The surface covered by this nanobody was a largely hydrophobic helical face, edged with charged residues and adjoining a loop rich in aromatics. It belongs to a bacterial DUF1788 domain-containing protein, and the sequence may represent just one domain.

Target sequence: MARLEDLADLYGQHIATPWQRTVAGAQRVIMVAYDKELERALRARKGEFETRTRAAGHDWHEVDLTTAFASWIAADEYRDAYFESPEDLQLKLKEEFPEYAAEKIRAVLTSNDVSEASVVAVLGAGSLYGFTYVSEVLKRVERDVRGRLVVFFPGTLEQNNYRLLDARDGWNYMAVPISIYSAGGAA

Starting nanobody: EVQLLESGGGLVQAGDSLRLSCAASGRTISDDTMGWFRQAPGKEREFVAAIDGSGDSAYYADSVKGRFTISRDNAKNTVYLQMNSLKPEDTAIYYCAALHVRLDDDTGEHKVYVYWGQGTQVTVSS

A model of the two together, with the target as the first chain:
Amino acid sequence: MARLEDLADLYGQHIATPWQRTVAGAQRVIMVAYDKELERALRARKGEFETRTRAAGHDWHEVDLTTAFASWIAADEYRDAYFESPEDLQLKLKEEFPEYAAEKIRAVLTSNDVSEASVVAVLGAGSLYGFTYVSEVLKRVERDVRGRLVVFFPGTLEQNNYRLLDARDGWNYMAVPISIYSAGGAA
Amino acid sequence: EVQLLESGGGLVQAGDSLRLSCAASGRTISDDTMGWFRQAPGKEREFVAAIDGSGDSAYYADSVKGRFTISRDNAKNTVYLQMNSLKPEDTAIYYCAALHVRLDDDTGEHKVYVYWGQGTQVTVSS
């Protein structure tokens, strides 16, 4: 409870700072990191982030990746064949699935409702665990971010190294980190 | 070791119902896509039904749509196939399968694992 409010306050302080026009693509991406155990509570209280975003003069849009893998596989005409030929699915997971997830984000980023003053929030990033890296999906869309992209990330950020649900996700991705964690509270 | 154990097969009359179960041991299947397949004598194994890890998305072969329902109980680590309005053409060995996707942290390479049960016989007499 208090940790999520603190996280929303840190986010609000960041988003309220005037936006610079010459920020690199990845620097328009904001990674809000939190303990994976808080996922349910964060989803219930995401409005606290929306409220602070709107108070700073920016509109709020959402994209939810929770069902991205299920939707992707369900549309595949060969989906039942992967049980007999799993190597065919392995070939698609490296490039096709991260591009599919990226396209779900890109569709919102490029819509007429989203501007240079908009925030697009990504929910359900934890559902990418085991299927792709969040950082791989973000690299594919960062050039499409006109305002800001906020990613709710159930994991940790250490020296630009991302761990989704305690597993490595990516190296040297230069997004703006927002976290209240410091070594599991030992600091 | 991962094991899938099917049960609930048997001999029934046309029009009857059966419920198959697939109990998993050795790992939790809650993240896996679970499927049922069947193999009739002299035929290749064919897809019957599958359900995603959440249980929200299920899909079926055309030959069983409306008659069969796949479901899962992740707390029991078990998947089910409810088979209604059985026909002689449904006679087969029914296999449970688990499709597990893993991204290797060290190599960045995907691994897709498939685990198969030993099967349970369903015989539908006319």
């Amino acid at each position: 409870m208090a940790r999520l409010e603190d996280l929303a306050d840190l986010y609000g302080q960041h988003i309220a700072t005037p936006w610079q026009r010459t920020v690199a693509g990845a620097q328009r991406v904001i990674m809000v990191a939190y303990d994976k155990e808080l996922e349910r509570a964060l989803r219930a209280r995401k409005g606290e982030f929306e409220t602070r975003t709107r108070a700073a003069g920016h509109d709020w849009h959402e994209v939810d990746l929770t069902t991205a893998f299920a939707s992707w596989i369900a549309a595949d005409e060969y989906r039942d064949a992967y049980f007999e030929s799993p190597e065919d699915l392995q070939l698609k997971l490296k490039e096709e699935f991260p591009e599919y997830a990226a396209e779900k984000i890109r569709a919102v980023l490029t819509s007429n409702d989203v501007s240079e003053a908009s925030v697009v929030a990504v929910l359900g990033a934890g559902s990418l665990y085991g299927f792709t890296y969040v950082s791989e999906v973000l690299k594919r869309v960062e050039r499409d971010v006109r305002g800001r992209l906020v990613v709710f990330f159930p994991g940790t950020l250490e020296q630009n190294n991302y761990r989704l649900l305690d597993a490595r996700d990516g190296w040297n991705y230069m997004a703006v980190p927002i976290s209240i964690y410091s070594a599991g509270g030992a600091a | 070791e991962v094991q899938l154990l099917e049960s609930g097969g048997g001999l029934v009359q046309a029009g009857d119902s059966l419920r198959l179960s697939c109990a998993a041991s050795g790992r939790t299947i809650s993240d896996d896509t679970m499927g049922w397949f069947r193999q009739a004598p002299g035929k290749e194994r064919e897809f019957v039904a599958a359900i995603d890890g959440s249980g929200d998305s299920a899909y079926y072969a055309d030959s069983v749509k409306g008659r069969f329902t796949i479901s899962r109980d992740n707390a029991k680590n078990t998947v089910y196939l409810q088979m209604n309005s059985l026909k002689p053409e449904d006679t087969a060995i029914y296999y449970c399968a688990a499709l597990h996707v893993r991204l290797d942290d060290d190599t960045g390479e995907h691994k897709v694992y498939v685990y198969w049960g030993q099967g349970t016989q369903v015989t539908v007499s006319s």

Numbering is sequential along each chain, with no antibody scheme applied. At the start, binder framework and CDR3 residues surrounded target F83, while CDR3 also reached the target's G130–Y133 loop. All structures and binding effects here are computed predictions and may be mistaken. Each candidate carried mutations in the binder and was compared with the reference, the best design up to that point.

## Candidate 1: T33->I + Y59->F

With T33->I + Y59->F introduced, predicted affinity held about steady. In CDR1, T33 had only grazed target F83, whereas isoleucine reached F69, I73 and F83. In CDR2, phenylalanine kept the tyrosine's contact with target R79. The added hydrophobic contact brought no net benefit in this pairing, and the starting design remained the reference.

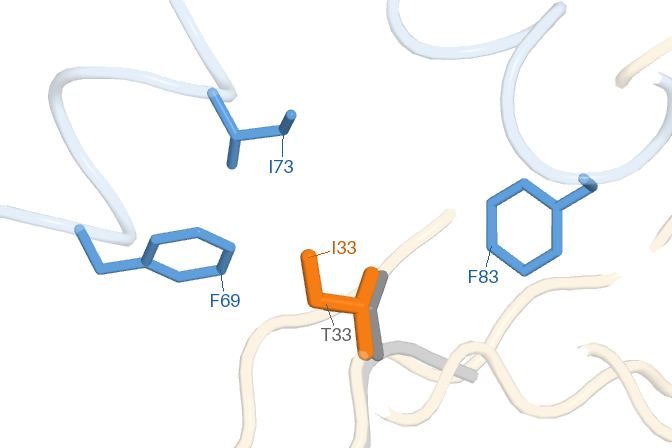
T33->I beside target F69, I73 and F83, with the old side chain in gray, the new one in orange and target residues in blue. Each close-up shows one of several predicted models, with close polar atoms joined by dashes; only those that persist from model to model count as bonds in the text.

## Candidate 2: L103->W + H110->W

When L103->W + H110->W went into the reference, modelled binding declined sharply. Both CDR3 residues had hydrogen-bonded to the target loop's backbone, L103 through its own backbone to G130, and H110 to F131. The variant could not be placed reliably. Two bulky indoles may have crowded the loop, though their effects could not be separated.

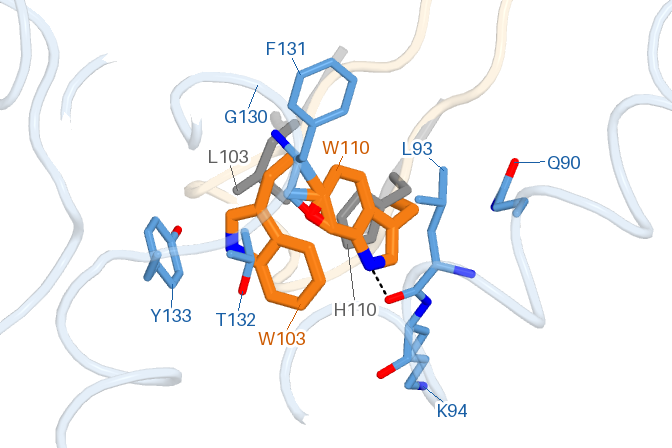
L103->W + H110->W near target L93, K94 and G130–Y133.

## Candidate 3: A97->I

The reading on A97->I was a probable large loss of affinity. A97, at the base of CDR3, had sat against target F83, and no dependable complex emerged with isoleucine. The likely explanation was too little room for a branched side chain beside that ring.

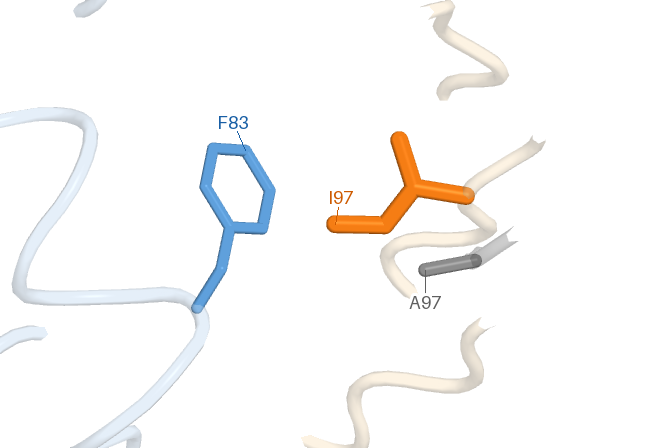
A97->I beside target F83.

## Candidate 4: L103->F

Against the target, the L103->F variant was predicted to perform far worse than the reference. Leucine had rested on target G130, T132 and Y133, but phenylalanine kept only Y133 and lost the backbone hydrogen bond to G130. New contacts from binder L99 and H110 did not compensate. An aromatic ring apparently prevented the close approach that backbone pairing needs.

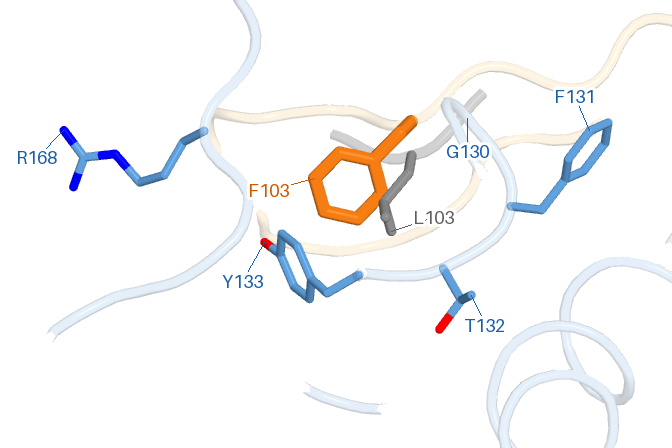
L103->F near target G130–Y133 and R168.

## Candidate 5: Y59->R + G108->L

Had Y59->R + G108->L been adopted, the target would have been held far more weakly, by prediction. Y59 had lain against target R79, and CDR3's G108 had just brushed Y133. The variant's binding position was uncertain. Arginine may have been repelled by R79, or leucine may have disturbed a turn that depended on glycine.

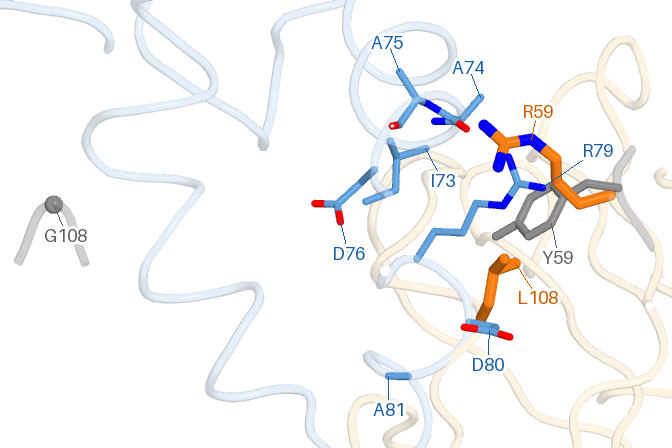
Y59->R + G108->L, overlaid on the earlier design's pose, with target I73–D76 and R79–A81.

## Candidate 6: M34->N + D104->E

With M34->N + D104->E in place, computed affinity fell steeply. Before and after, binder position 34 was only marginally in contact with target F83, and position 104 with Y133, so the contacts did not explain the loss. Residue 34 usually faces a nanobody's core, where a polar asparagine could have unsettled CDR1.

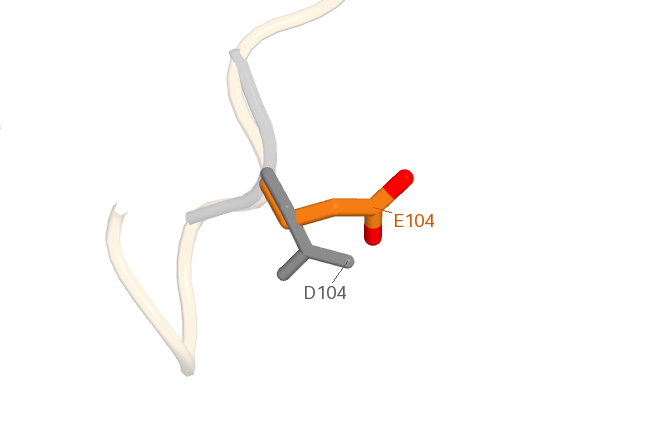
D104->E, with no target residue close enough to be drawn.

## Candidate 7: L99->E + V112->L

When L99->E + V112->L entered the reference, predicted binding dropped heavily. In CDR3, L99 had covered target Y82 and F83, while V112 had nestled against P86, L89 and Q90. No convincing arrangement was found for the variant. Burying a carboxylate among aromatics was a plausible cost, but the longer leucine could also have contributed.

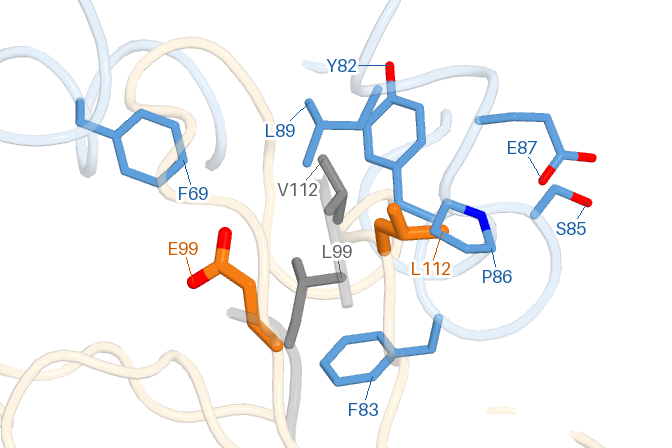
L99->E + V112->L, overlaid on the earlier design's pose, near target Y82, F83, P86 and L89.

## Candidate 8: T33->V + Y59->V

The assessment of T33->V + Y59->V was a probable loss of affinity. V33 touched target F69, and V59 met A74 instead of R79. Binder F47 picked up R79, but W116 lost target E84. Since the similar candidate 1 had held level with a ring at 59, removing that ring was a reasonable, unproven suspect.

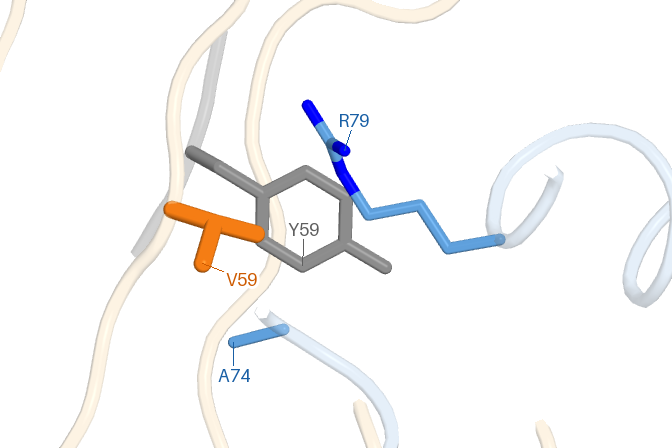
Y59->V beside target A74 and R79.

## Candidate 9: D52->T + V101->K

The D52->T + V101->K variant fared far worse than the reference in predicted binding. CDR2's D52 had contacted target A70, and CDR3's V101 had lain against L93 and F131. The modelling gave no trustworthy complex. Lysine's charge seemed ill suited to that greasy patch, although it was not tested alone.

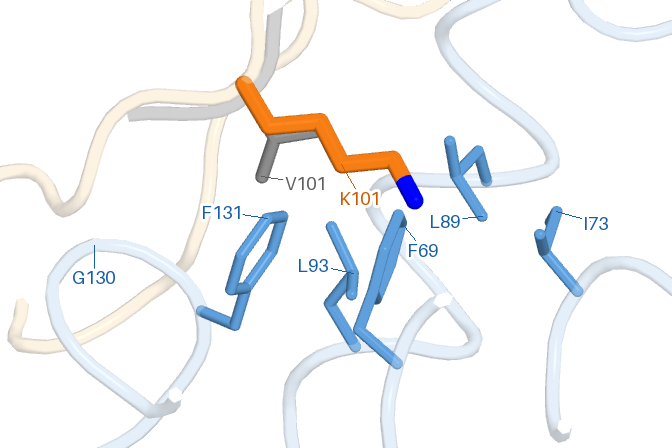
V101->K, overlaid on the earlier design's pose, near target F69, L89, L93 and F131.

## Candidate 10: G35->L

Adopting G35->L would have loosened the predicted hold on the target. Leucine made real contact with target F83, which this CDR1 glycine had only skimmed. However, binder F47, D52 and Y59 lost their respective partners D80, A70 and R79, with F47 moving to A74 and Y59 to A70 and S71. The added bulk seemed to have shifted the binder.

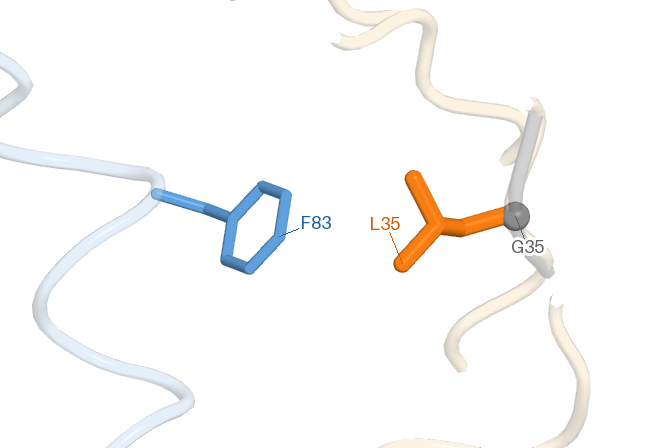
G35->L beside target F83, with the old binder overlaid on the new pose.

## Candidate 11: D105->E

With D105->E introduced, modelled affinity stayed about the same. The CDR3 aspartate had touched target A167, and the longer glutamate hydrogen-bonded to the backbone of R168 instead. An exposed hydrogen bond competes with water, which may be why it added little. The starting design was still the reference.

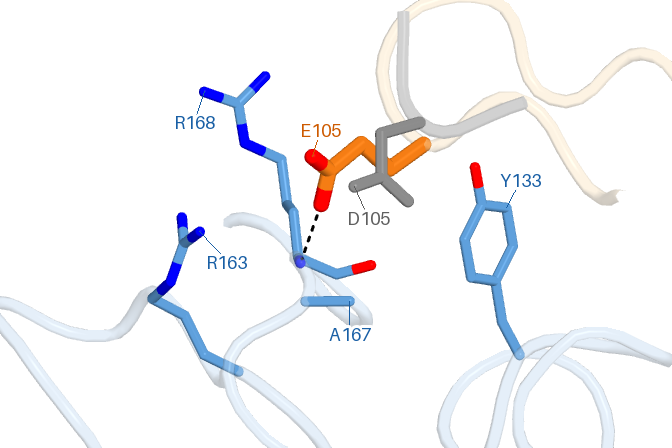
D105->E near target Y133, R163, A167 and R168.

## Candidate 12: L103->Y + D104->G

When L103->Y + D104->G was applied, computed binding weakened greatly. L103 had paired with the target loop, D104 had been at the fringe of Y133, and the variant had no well-defined placement. This agreed with the other aromatics tried at 103, though glycine may also have made CDR3 too flexible.

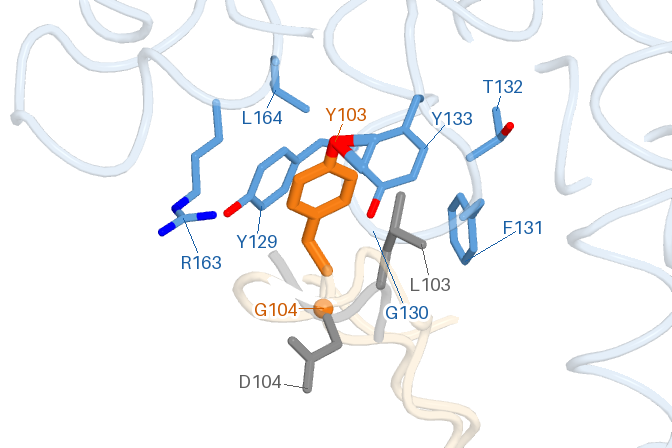
L103->Y + D104->G near target Y129–Y133, R163 and L164.

## Candidate 13: D31->N + T33->L

The verdict on D31->N + T33->L was a probable gain in affinity. In CDR1, D31 had lacked a steady partner, and asparagine came lightly against target F131. Leucine turned the glancing contact of T33 with F83 into proper packing, and binder L99 gained target L89. Leucine's shape may have suited F83, or removing the charge at 31 may have helped. Both mutations were carried into the new reference.

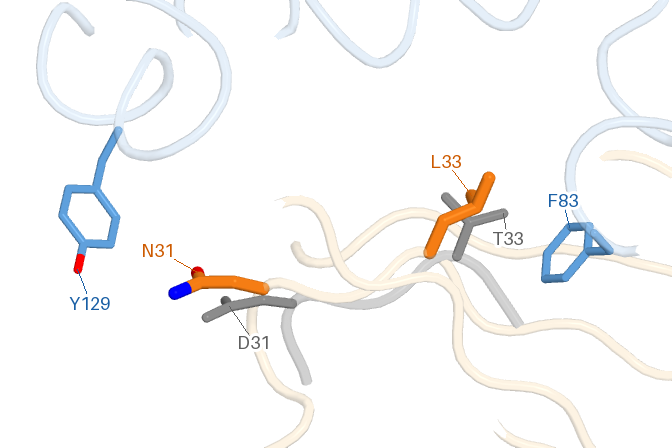
D31->N + T33->L near target F83 and Y129.

## Candidate 14: D105->Y

Against the target, the D105->Y variant was predicted to outperform the reference. Where aspartate had touched only A167, tyrosine lay against target Y129, Y133 and A167–D169. It hydrogen-bonded to the backbone of G130 and T132, and its own backbone bonded to Y133. Binder E109 also gained a salt bridge to target K94, while A50 lost F83. A ring with a polar tip apparently filled this site as neither acid could, and the candidate became the reference.

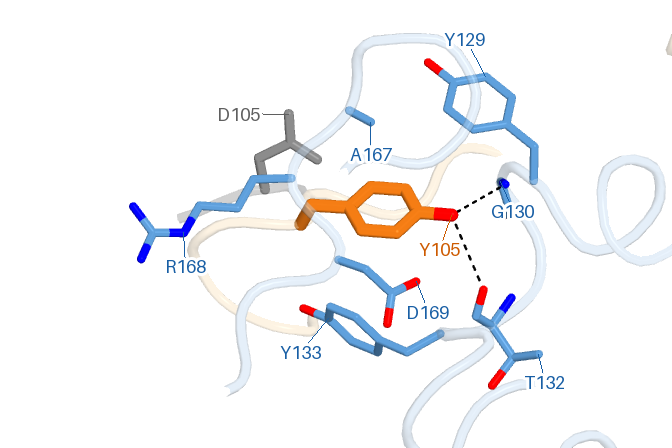
D105->Y among target Y129, G130, T132, Y133 and A167–D169.

## Candidate 15: S57->I + V101->I

With S57->I + V101->I adopted, the target was expected to be held more tightly. CDR2's S57 had hardly reached target A70, whereas isoleucine rested on A70 and S71. I101 kept L93 and F131 and extended to F69. Binder A50 regained F83 and D56 met T67, although the E109–K94 salt bridge and Y105's contact with D169 disappeared. Fuller hydrophobic coverage probably outweighed those losses. The pair entered the reference, with the credit undivided.

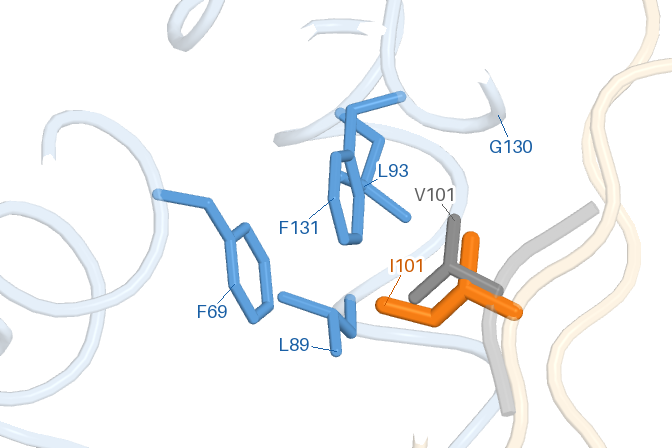
V101->I near target F69, L89, L93, G130 and F131.

## Candidate 16: G108->M

With G108->M introduced, predicted affinity plunged. In the reference, the backbone of G108 had hydrogen-bonded to target Y133, and the methionine variant could not be positioned with confidence. Together with candidate 5, this suggested that the CDR3 turn needed glycine's flexibility or small size. The mutation was dropped.

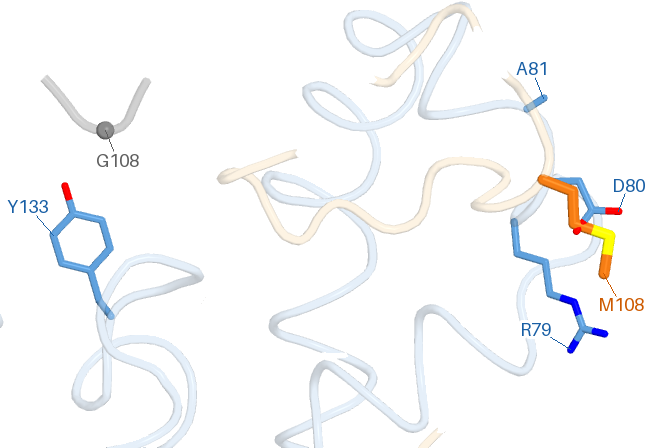
G108->M, overlaid on the earlier design's pose, with target R79–A81 and Y133.

## The resulting design

The best design was candidate 15, carrying D31->N + T33->L + S57->I + V101->I + D105->Y. Its predicted binding was far better than the starting nanobody's, and its interface was modelled with confidence.

Final sequence: EVQLLESGGGLVQAGDSLRLSCAASGRTISNDLMGWFRQAPGKEREFVAAIDGSGDIAYYADSVKGRFTISRDNAKNTVYLQMNSLKPEDTAIYYCAALHIRLDYDTGEHKVYVYWGQGTQVTVSS

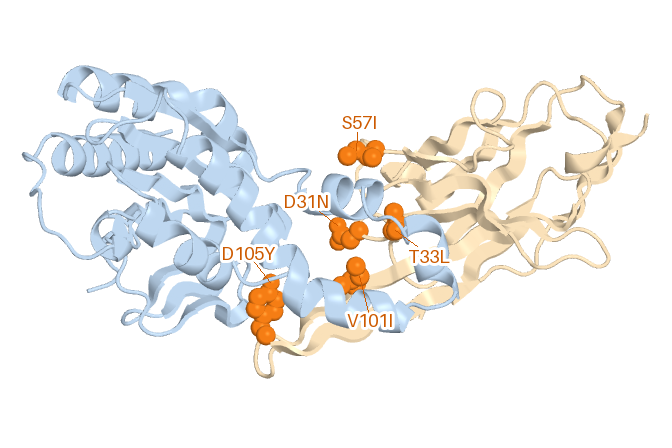
The final complex, with the target in pale blue, the binder in pale orange and side chains that differ from the start as orange spheres.

## What the target wants

On the helical face, the predictions favored a close hydrophobic collar around target F83, formed by binder L33, F37, A50, A97, L99, V114 and W116, with positions 35 and 97 kept small. Aliphatic side chains suited binder 101, against target F69, L93 and F131, and binder 57, against A70 and S71. Binder V112 covered target P86, L89 and Q90, an aromatic at 59 lay along R79, and binder R45 paired with target E84.

At the target's G130–Y133 loop, they favored backbone hydrogen bonding, supported by leucine at binder 103, glycine at 108 and histidine at 110. Tyrosine at 105 was the clearest single improvement, and in the final model neighboring D106 formed a salt bridge with target R168.

The predictions argued against aromatics at 103, bulk at 35, 97 or 108, and, on evidence from paired mutations only, charges at 99 or 101 and the loss of methionine at 34. Extra contact tended to pay only where the existing pose and the pairing with the loop survived.